Nanobody design against an HTH iclR-type domain

A threonine, set in a loop just after an aspartate and a proline, sits at the centre of this binding site. The target is an HTH iclR-type domain-containing protein from Actinomycetota, and the sequence shown may be only one domain of it. The binder is a nanobody of 115 residues. All structures and all changes in binding described here come from computation, and none has been measured.

Target sequence: MAGPRMTLPTQLVLRTLMTDPTREYYGLEICAEAGLPSGTIHPILARLERVGWLRSRWEEVDPVREGRPRRRYYSIDPASVAPVRAALHRADRSATALAHLRPRLAGER

Starting nanobody: QVQLQESGGGLVQAGGSLRLSCAASGSDVSSADMTWYRQAPGKQREWVATMYRSGLLIYASSVEGRFTLSRDNAKNTVYLQMNSLKPEDTAVYYCNLKRDHKHYWGQGTQVTVSS

A model of the two together, with the target as the first chain:
Amino acid sequence: MAGPRMTLPTQLVLRTLMTDPTREYYGLEICAEAGLPSGTIHPILARLERVGWLRSRWEEVDPVREGRPRRRYYSIDPASVAPVRAALHRADRSATALAHLRPRLAGER
Amino acid sequence: QVQLQESGGGLVQAGGSLRLSCAASGSDVSSADMTWYRQAPGKQREWVATMYRSGLLIYASSVEGRFTLSRDNAKNTVYLQMNSLKPEDTAVYYCNLKRDHKHYWGQGTQVTVSS
């Protein structure tokens, strides 16, 4: 099956990760860089992992000893970099097409 | 201790070519993900290209078709062949070795492309 639906928030998450597709990113970092709240980000990350475009791991620390919850790190699956790039390119072409079709309703400026 | 030494930078005219080398010690390049980054003055460090330990190669869109990664396991060295160089390729190029979620960096090599 083809990749996930490329909603604008999904595109923002993927563009963030494609800045350096070889890095691991944690959820709060992705929120900050993509400019999206965590409630929006986490369902997207879960969906992208389910389709195999991301992989994740838990930080290997004891939350009690560290005084904080364990972080979950995400990275683009190496084999998915090409599909991700293709999906983003298709989304850019659609956005360009929509910009040409921006509402020019009769009587509006 | 993992150490990386970049070499091969220099001054070249636009349209020219250079080959960068990254020689590693303390870890086999074949067992690590090897990445080239670059940083131009006043800009953030930019990802350029990666060779995964599996042998899979990925390139930034700005360099795809012009830059080629390769590896010589006997010399424990990765190479970045840079063809059709443009002035916007001017930067310090850094080699990065990633293994076990840790990153190791070289000191960088300057590439300058004159118009």

Residues are numbered sequentially along each chain, not by an antibody scheme. In the starting model, the target loop D20, P21 and T22 lies against the binder's framework residues Y37 and W47 and its CDR2. CDR2 also reaches the target's helical residues P78 and V81. At the edges, target R85 meets binder Y59, S61 and E64, and target R57, on a strand, meets H101 of CDR3. Every edit is to the binder, and each variant is built on and compared with the incumbent, the best design so far.

The first variant combines L56V in CDR2 with K98Y in CDR3. Binder L56 packs on target P78, while K98 only grazes target T22 and E24. The result is a large predicted loss, and the starting design stays. The complex cannot be modelled with confidence, so there are no new contacts to read. A shorter side chain at 56 or an uncharged ring at 98 could be responsible, and the pair does not separate them.

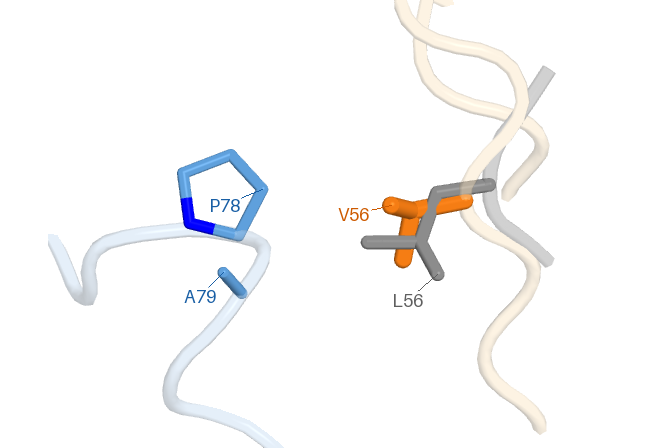
L56V beside target P78 and A79, with the old side chain in gray, the new one in orange and target residues in blue. Each close-up shows one of several predicted models, with close polar atoms joined by dashes; only those that persist from model to model count as bonds in the text.

D28S removes a negative charge from CDR1, at a position with no steady contact with the target. Predicted binding is essentially unchanged, and the edit is not kept. Serine makes no lasting contact either, which suggests that this position lies outside the interface.

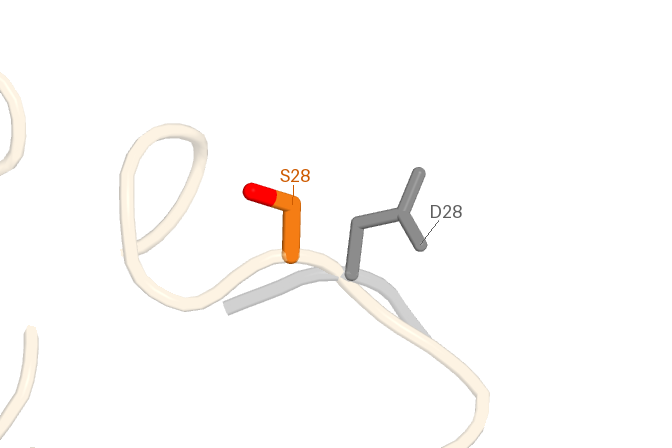
D28S, with no target residue near enough to be drawn.

T50S takes a methyl group off a CDR2 residue that packs against target T22. There is no clear predicted gain or loss, so threonine stays. Serine only brushes T22. In this design, the packing that the methyl provides seems to count for little.

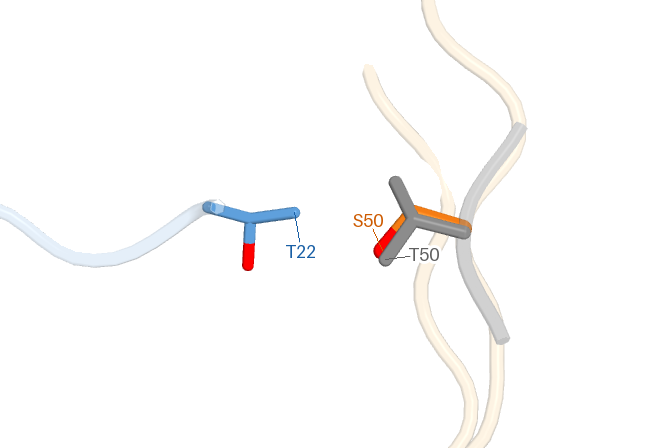
T50S next to target T22.

Y59L replaces a CDR2 tyrosine whose backbone hydrogen bonds to target R85. The prediction comes out about level, and the incumbent stands. Leucine makes the same bond, as expected for a contact that uses the main chain and has no direct need of the ring.

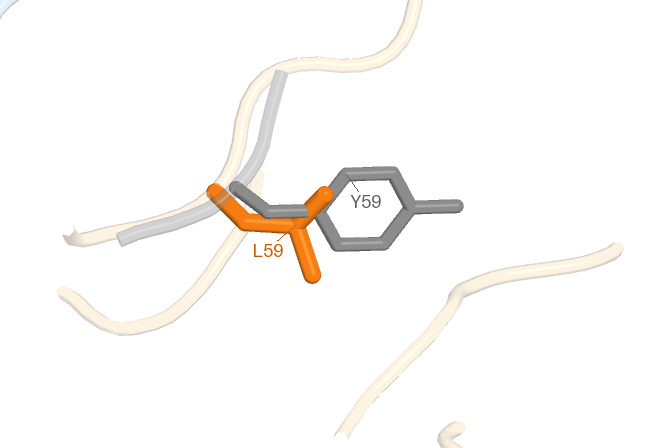
Y59L, shown without target residues because none is close enough.

T35K is tried together with Y59L. Binder T35, in CDR1, makes only glancing contact with target T22, and Y59 has its backbone bond to target R85. The pair brings a predicted gain, and both edits go into the new incumbent. K35 forms a salt bridge with target D20 and a hydrogen bond to T22, binder T50 now hydrogen bonds to T22 as well, and L59 keeps the bond to R85. Since Y59L alone made no difference, the lysine is the likely cause. Its flexible chain appears long enough to bring a positive charge to the loop's aspartate, which threonine cannot do.

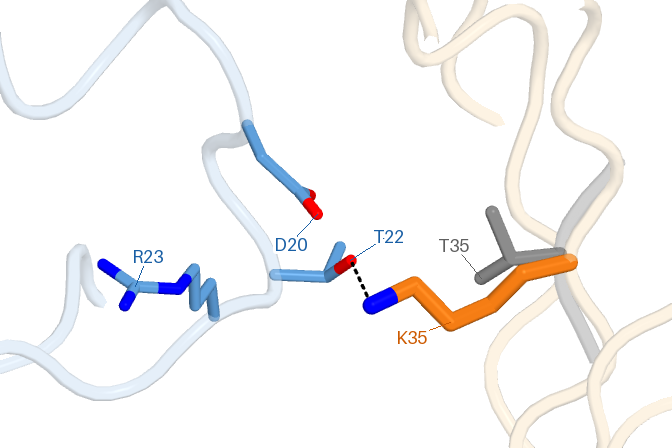
T35K with target D20, T22 and R23.

L59W puts the largest aromatic side chain where leucine bonds to target R85 through its backbone. A predicted loss follows, and leucine is retained. The backbone bond survives, but the salt bridge between binder E64 and R85 disappears. Tyrosine and leucine both suit this position, so the extra bulk of tryptophan may be disturbing the arrangement around that bridge.

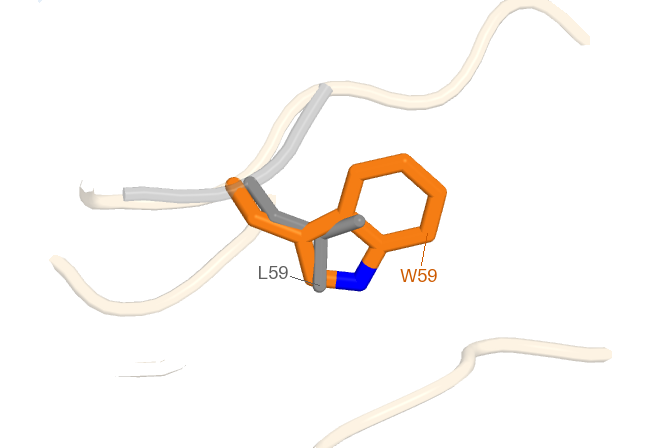
L59W, with no target residue within drawing range.

K35R changes the kind of positive group on the binder residue that bridges to target D20 and hydrogen bonds to T22. The predicted loss is large, and K35 stays. No reliable binding pose emerges. Charge alone is evidently not enough: arginine's longer side chain and broad, flat tip may not fit where lysine's compact amino group does.

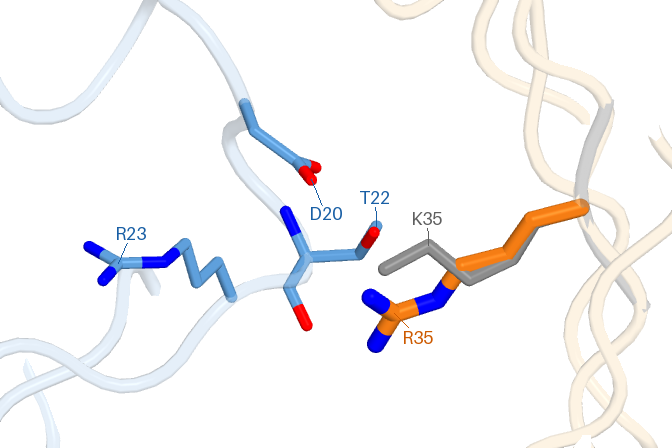
R35 of the K35R variant, laid onto the earlier design's pose, near target D20, T22 and R23.

L56Y swaps the leucine that rests on target P78 for an aromatic ring. This gives a predicted loss and is dropped. Tyrosine still packs on P78, so the contacts do not explain the result. Rings often stack well on proline, but that general tendency brings no benefit in this model.

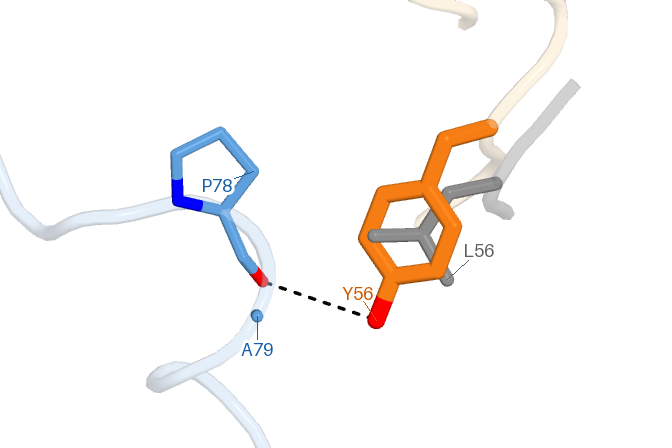
L56Y beside target P78 and A79.

T50R introduces a long, charged side chain at a binder position that now both packs on target T22 and hydrogen bonds to it. The variant suffers a large predicted loss and is set aside. Its placement on the target is uncertain. Position 50 lies close against the loop, so arginine probably lacks room, and it would also add a positive charge near binder K35.

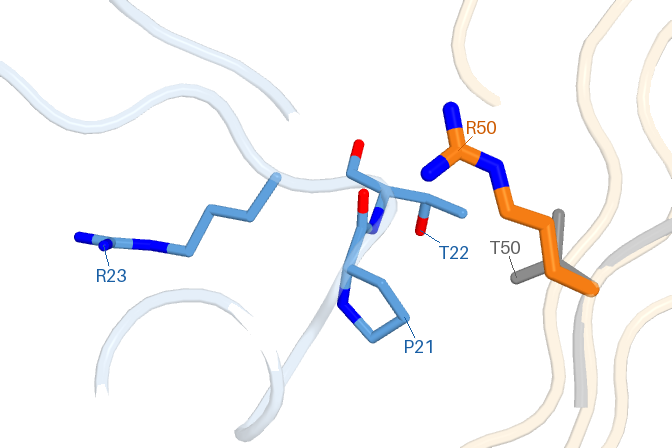
T50R, with the variant laid onto the earlier design's pose, by target P21, T22 and R23.

T50I and Y52I place two isoleucines in CDR2. Binder T50 has its hydrogen bond and packing with target T22, and Y52 packs on target T22 and P78. Together they produce a large predicted loss, and neither is kept. The model does not settle on a trustworthy complex. Isoleucine at 50 is bigger than threonine and has no hydroxyl, which is a plausible cause, but the change at 52 cannot be cleared or blamed from this pair.

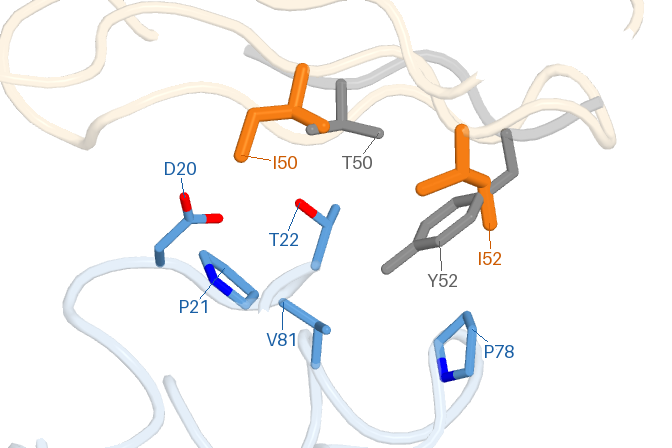
Y52I and T50I among target D20, P21, T22, P78 and V81.

T50H offers a polar ring in place of the threonine that bonds to and packs on target T22. The outcome is a large predicted loss, leaving the incumbent as it is. There is no dependable pose to inspect. Histidine can form hydrogen bonds, so size or shape is the likelier obstacle. Serine was tolerated here, whereas every variant with a larger residue at 50 has fared badly.

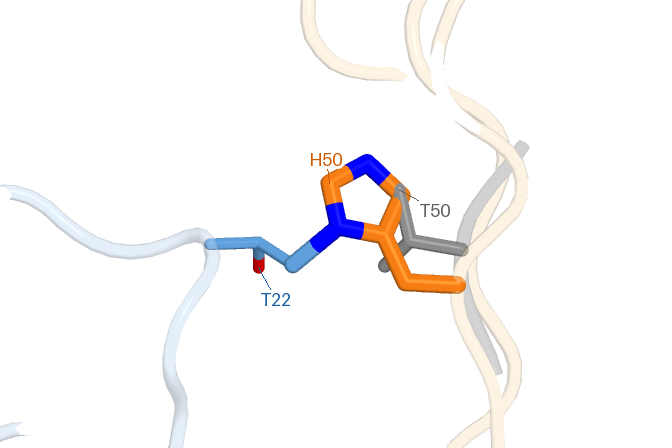
T50H next to target T22.

K98P alters the CDR3 lysine, which in the incumbent hydrogen bonds to the backbone of target T22. It registers a predicted loss and is not carried forward. Proline has no steady contact with the target. Packing is also lost between binder I58 and target P21, and between binder H101 and target R57. Proline cannot donate a hydrogen bond and restricts the backbone, so it may reshape CDR3 and shift the binder's seating.

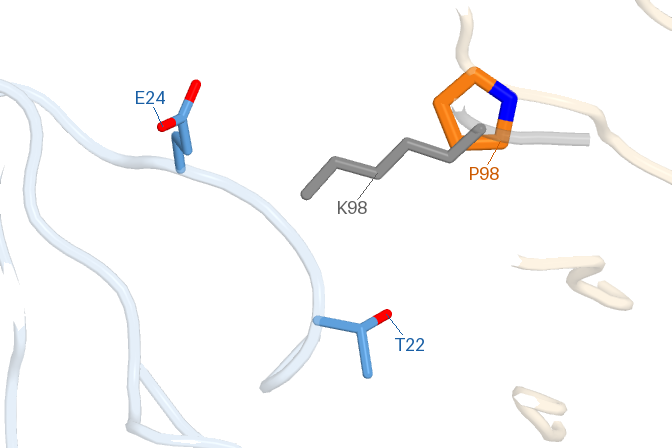
K98P with target T22 and E24.

K35N puts a shorter, neutral amide in place of the lysine that engages target D20 and T22. A large predicted loss results, so lysine remains. Asparagine hardly reaches T22, the salt bridge is gone, and binder T50 loses its own hydrogen bond to T22. That bond arrived with K35 and leaves with it, suggesting that the lysine helps hold the target loop in position for other binder residues.

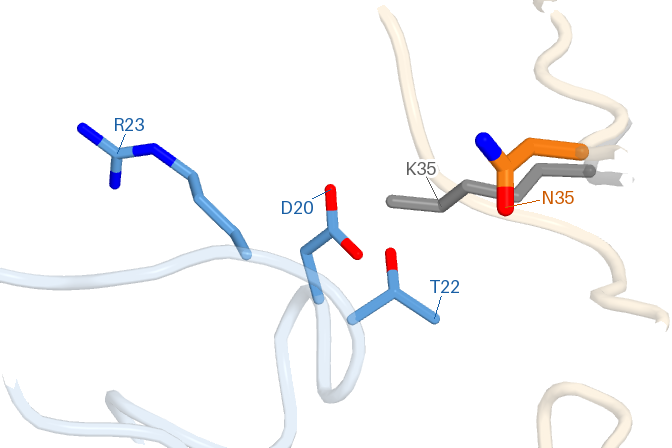
K35N near target D20, T22 and R23.

L56Q makes the binder residue that packs on target P78 polar, with little change in size. Predicted binding holds about steady, and L56 is kept. Glutamine still packs on P78 and adds a hydrogen bond to its backbone. A new hydrogen bond need not be a net benefit, perhaps because the amide has to give up bonds to water to make it.

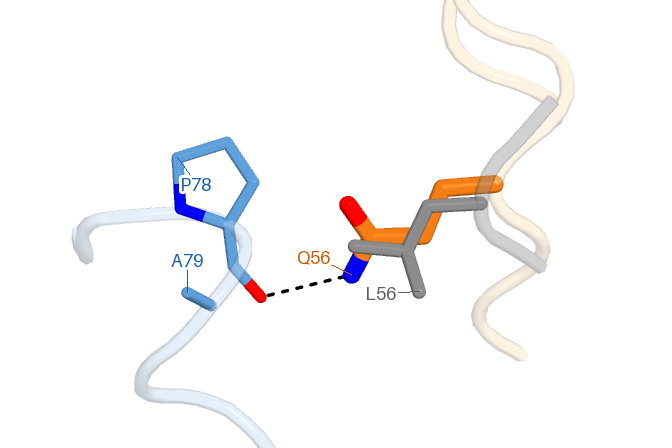
L56Q beside target P78 and A79.

I58L moves the branch point of a CDR2 side chain that, in the incumbent, packs on target P21, T22 and V81. The change yields a predicted loss, and isoleucine stays. Leucine keeps T22 and V81 but no longer touches P21, while binder W47 picks up packing on T22. The two side chains are equal in size and similarly hydrophobic, so shape is the probable difference.

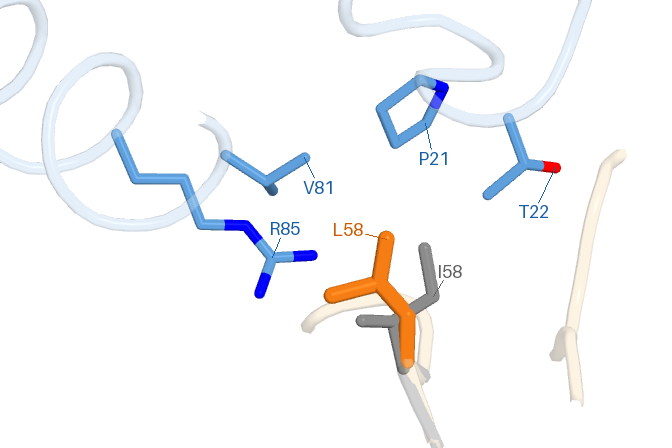
I58L, with the old binder laid onto the new pose, among target P21, T22, V81 and R85.

Y52F removes the hydroxyl from the CDR2 ring that packs on target T22 and P78. This is a predicted gain, and the variant becomes the incumbent. Phenylalanine packs on the same residues, and binder I58 loses its contact with target P21. The contacts offer no clear explanation. One possibility is that the hydroxyl took up room or was partly buried without a partner.

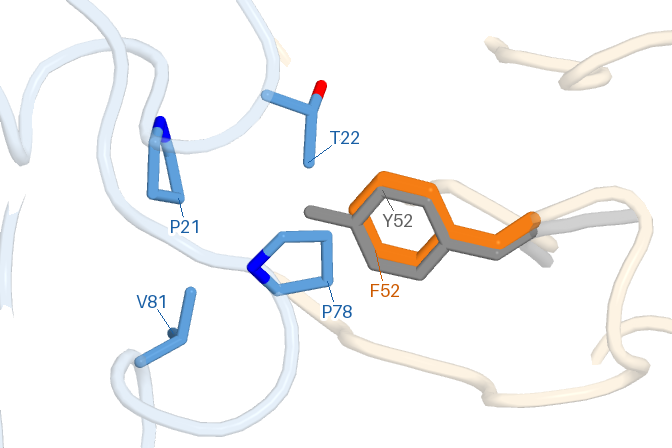
Y52F with target P21, T22, P78 and V81.

I58L is now tested alongside F52, in a design where binder I58 packs on target V81. It again shows a predicted loss and is discarded. Leucine packs on V81 too. This time there is no P21 contact to lose, so that contact cannot be the whole explanation for the earlier result. A subtler preference for isoleucine's branching, close to the backbone, would fit both variants.

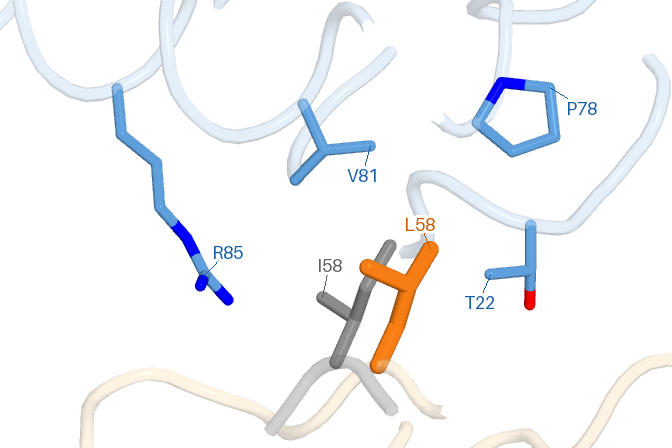
I58L near target T22, P78, V81 and R85.

F52V trades the binder ring lying on target T22 and P78 for a small, branched side chain. The model returns a predicted gain, and V52 joins the incumbent. Valine packs on P78 and gives up T22. From tyrosine through phenylalanine to valine, each reduction in size has helped, possibly by letting the target loop settle closer to the rest of the binder. This also casts more suspicion on T50I in the earlier isoleucine pair, although Y52I is untested alone.

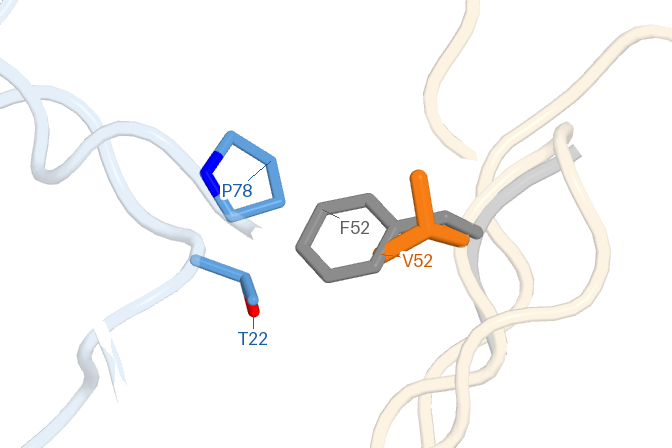
F52V beside target T22 and P78.

K35Y puts an aromatic ring at the CDR1 position where lysine now bridges to target D20, packs on T22 and hydrogen bonds to both its side chain and its backbone. The predicted loss is large, and the incumbent is unchanged. No pose can be assigned with confidence. Tyrosine is neutral, rigid and bulky, so it cannot form the salt bridge and probably crowds the loop.

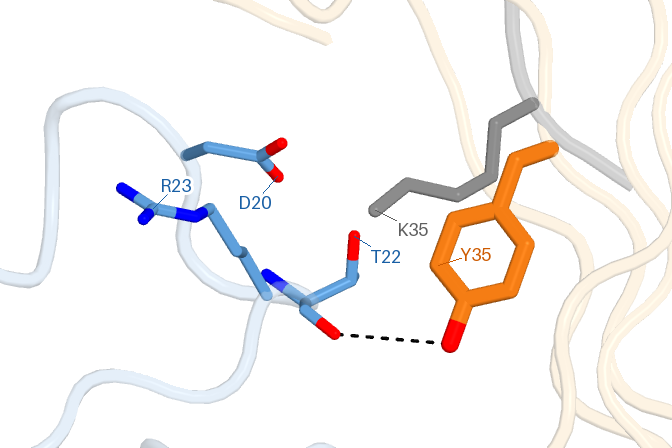
K35Y with target D20, T22 and R23.

The best design overall carries T35K, Y52V and Y59L, with position 52 reached by way of phenylalanine. It shows a large predicted gain over the starting nanobody, and its interface is modelled with confidence.

Final nanobody: QVQLQESGGGLVQAGGSLRLSCAASGSDVSSADMKWYRQAPGKQREWVATMVRSGLLILASSVEGRFTLSRDNAKNTVYLQMNSLKPEDTAVYYCNLKRDHKHYWGQGTQVTVSS

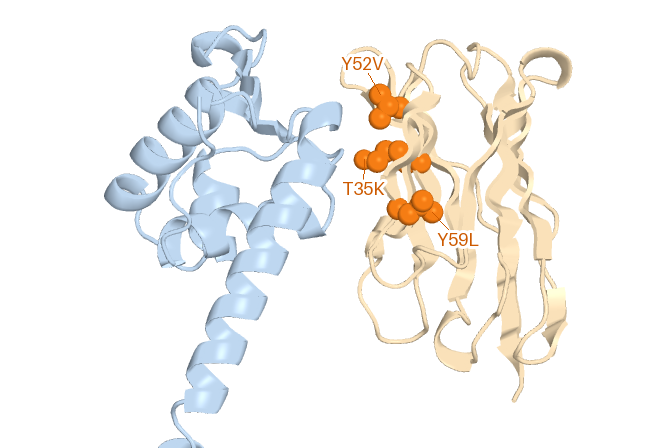
The whole final complex, with the target in pale blue, the binder in pale orange and the side chains that differ from the start as orange spheres.

The predictions favor a binder that fits closely around target D20, P21 and T22. They favor lysine at binder position 35, pairing with D20 and hydrogen bonding to T22, and arginine, asparagine and tyrosine are all poor substitutes. Position 50 is best left small with a hydroxyl, as in threonine. Binder Y37 and W47 complete the contact with this loop, though neither is varied here.

Against target P78 and V81, the predictions favor modest aliphatic side chains: valine at binder position 52, leucine at 56, where glutamine does about as well, and isoleucine rather than leucine at 58. At the edges, the final model holds target R85 through the backbone of binder residue 59 and a salt bridge from E64, while binder H101 meets target E24 and R57. The changes to avoid, by these predictions, are added bulk at 50, rings at 52 and 56, tryptophan at 59, proline at 98 and any of the tested replacements for K35.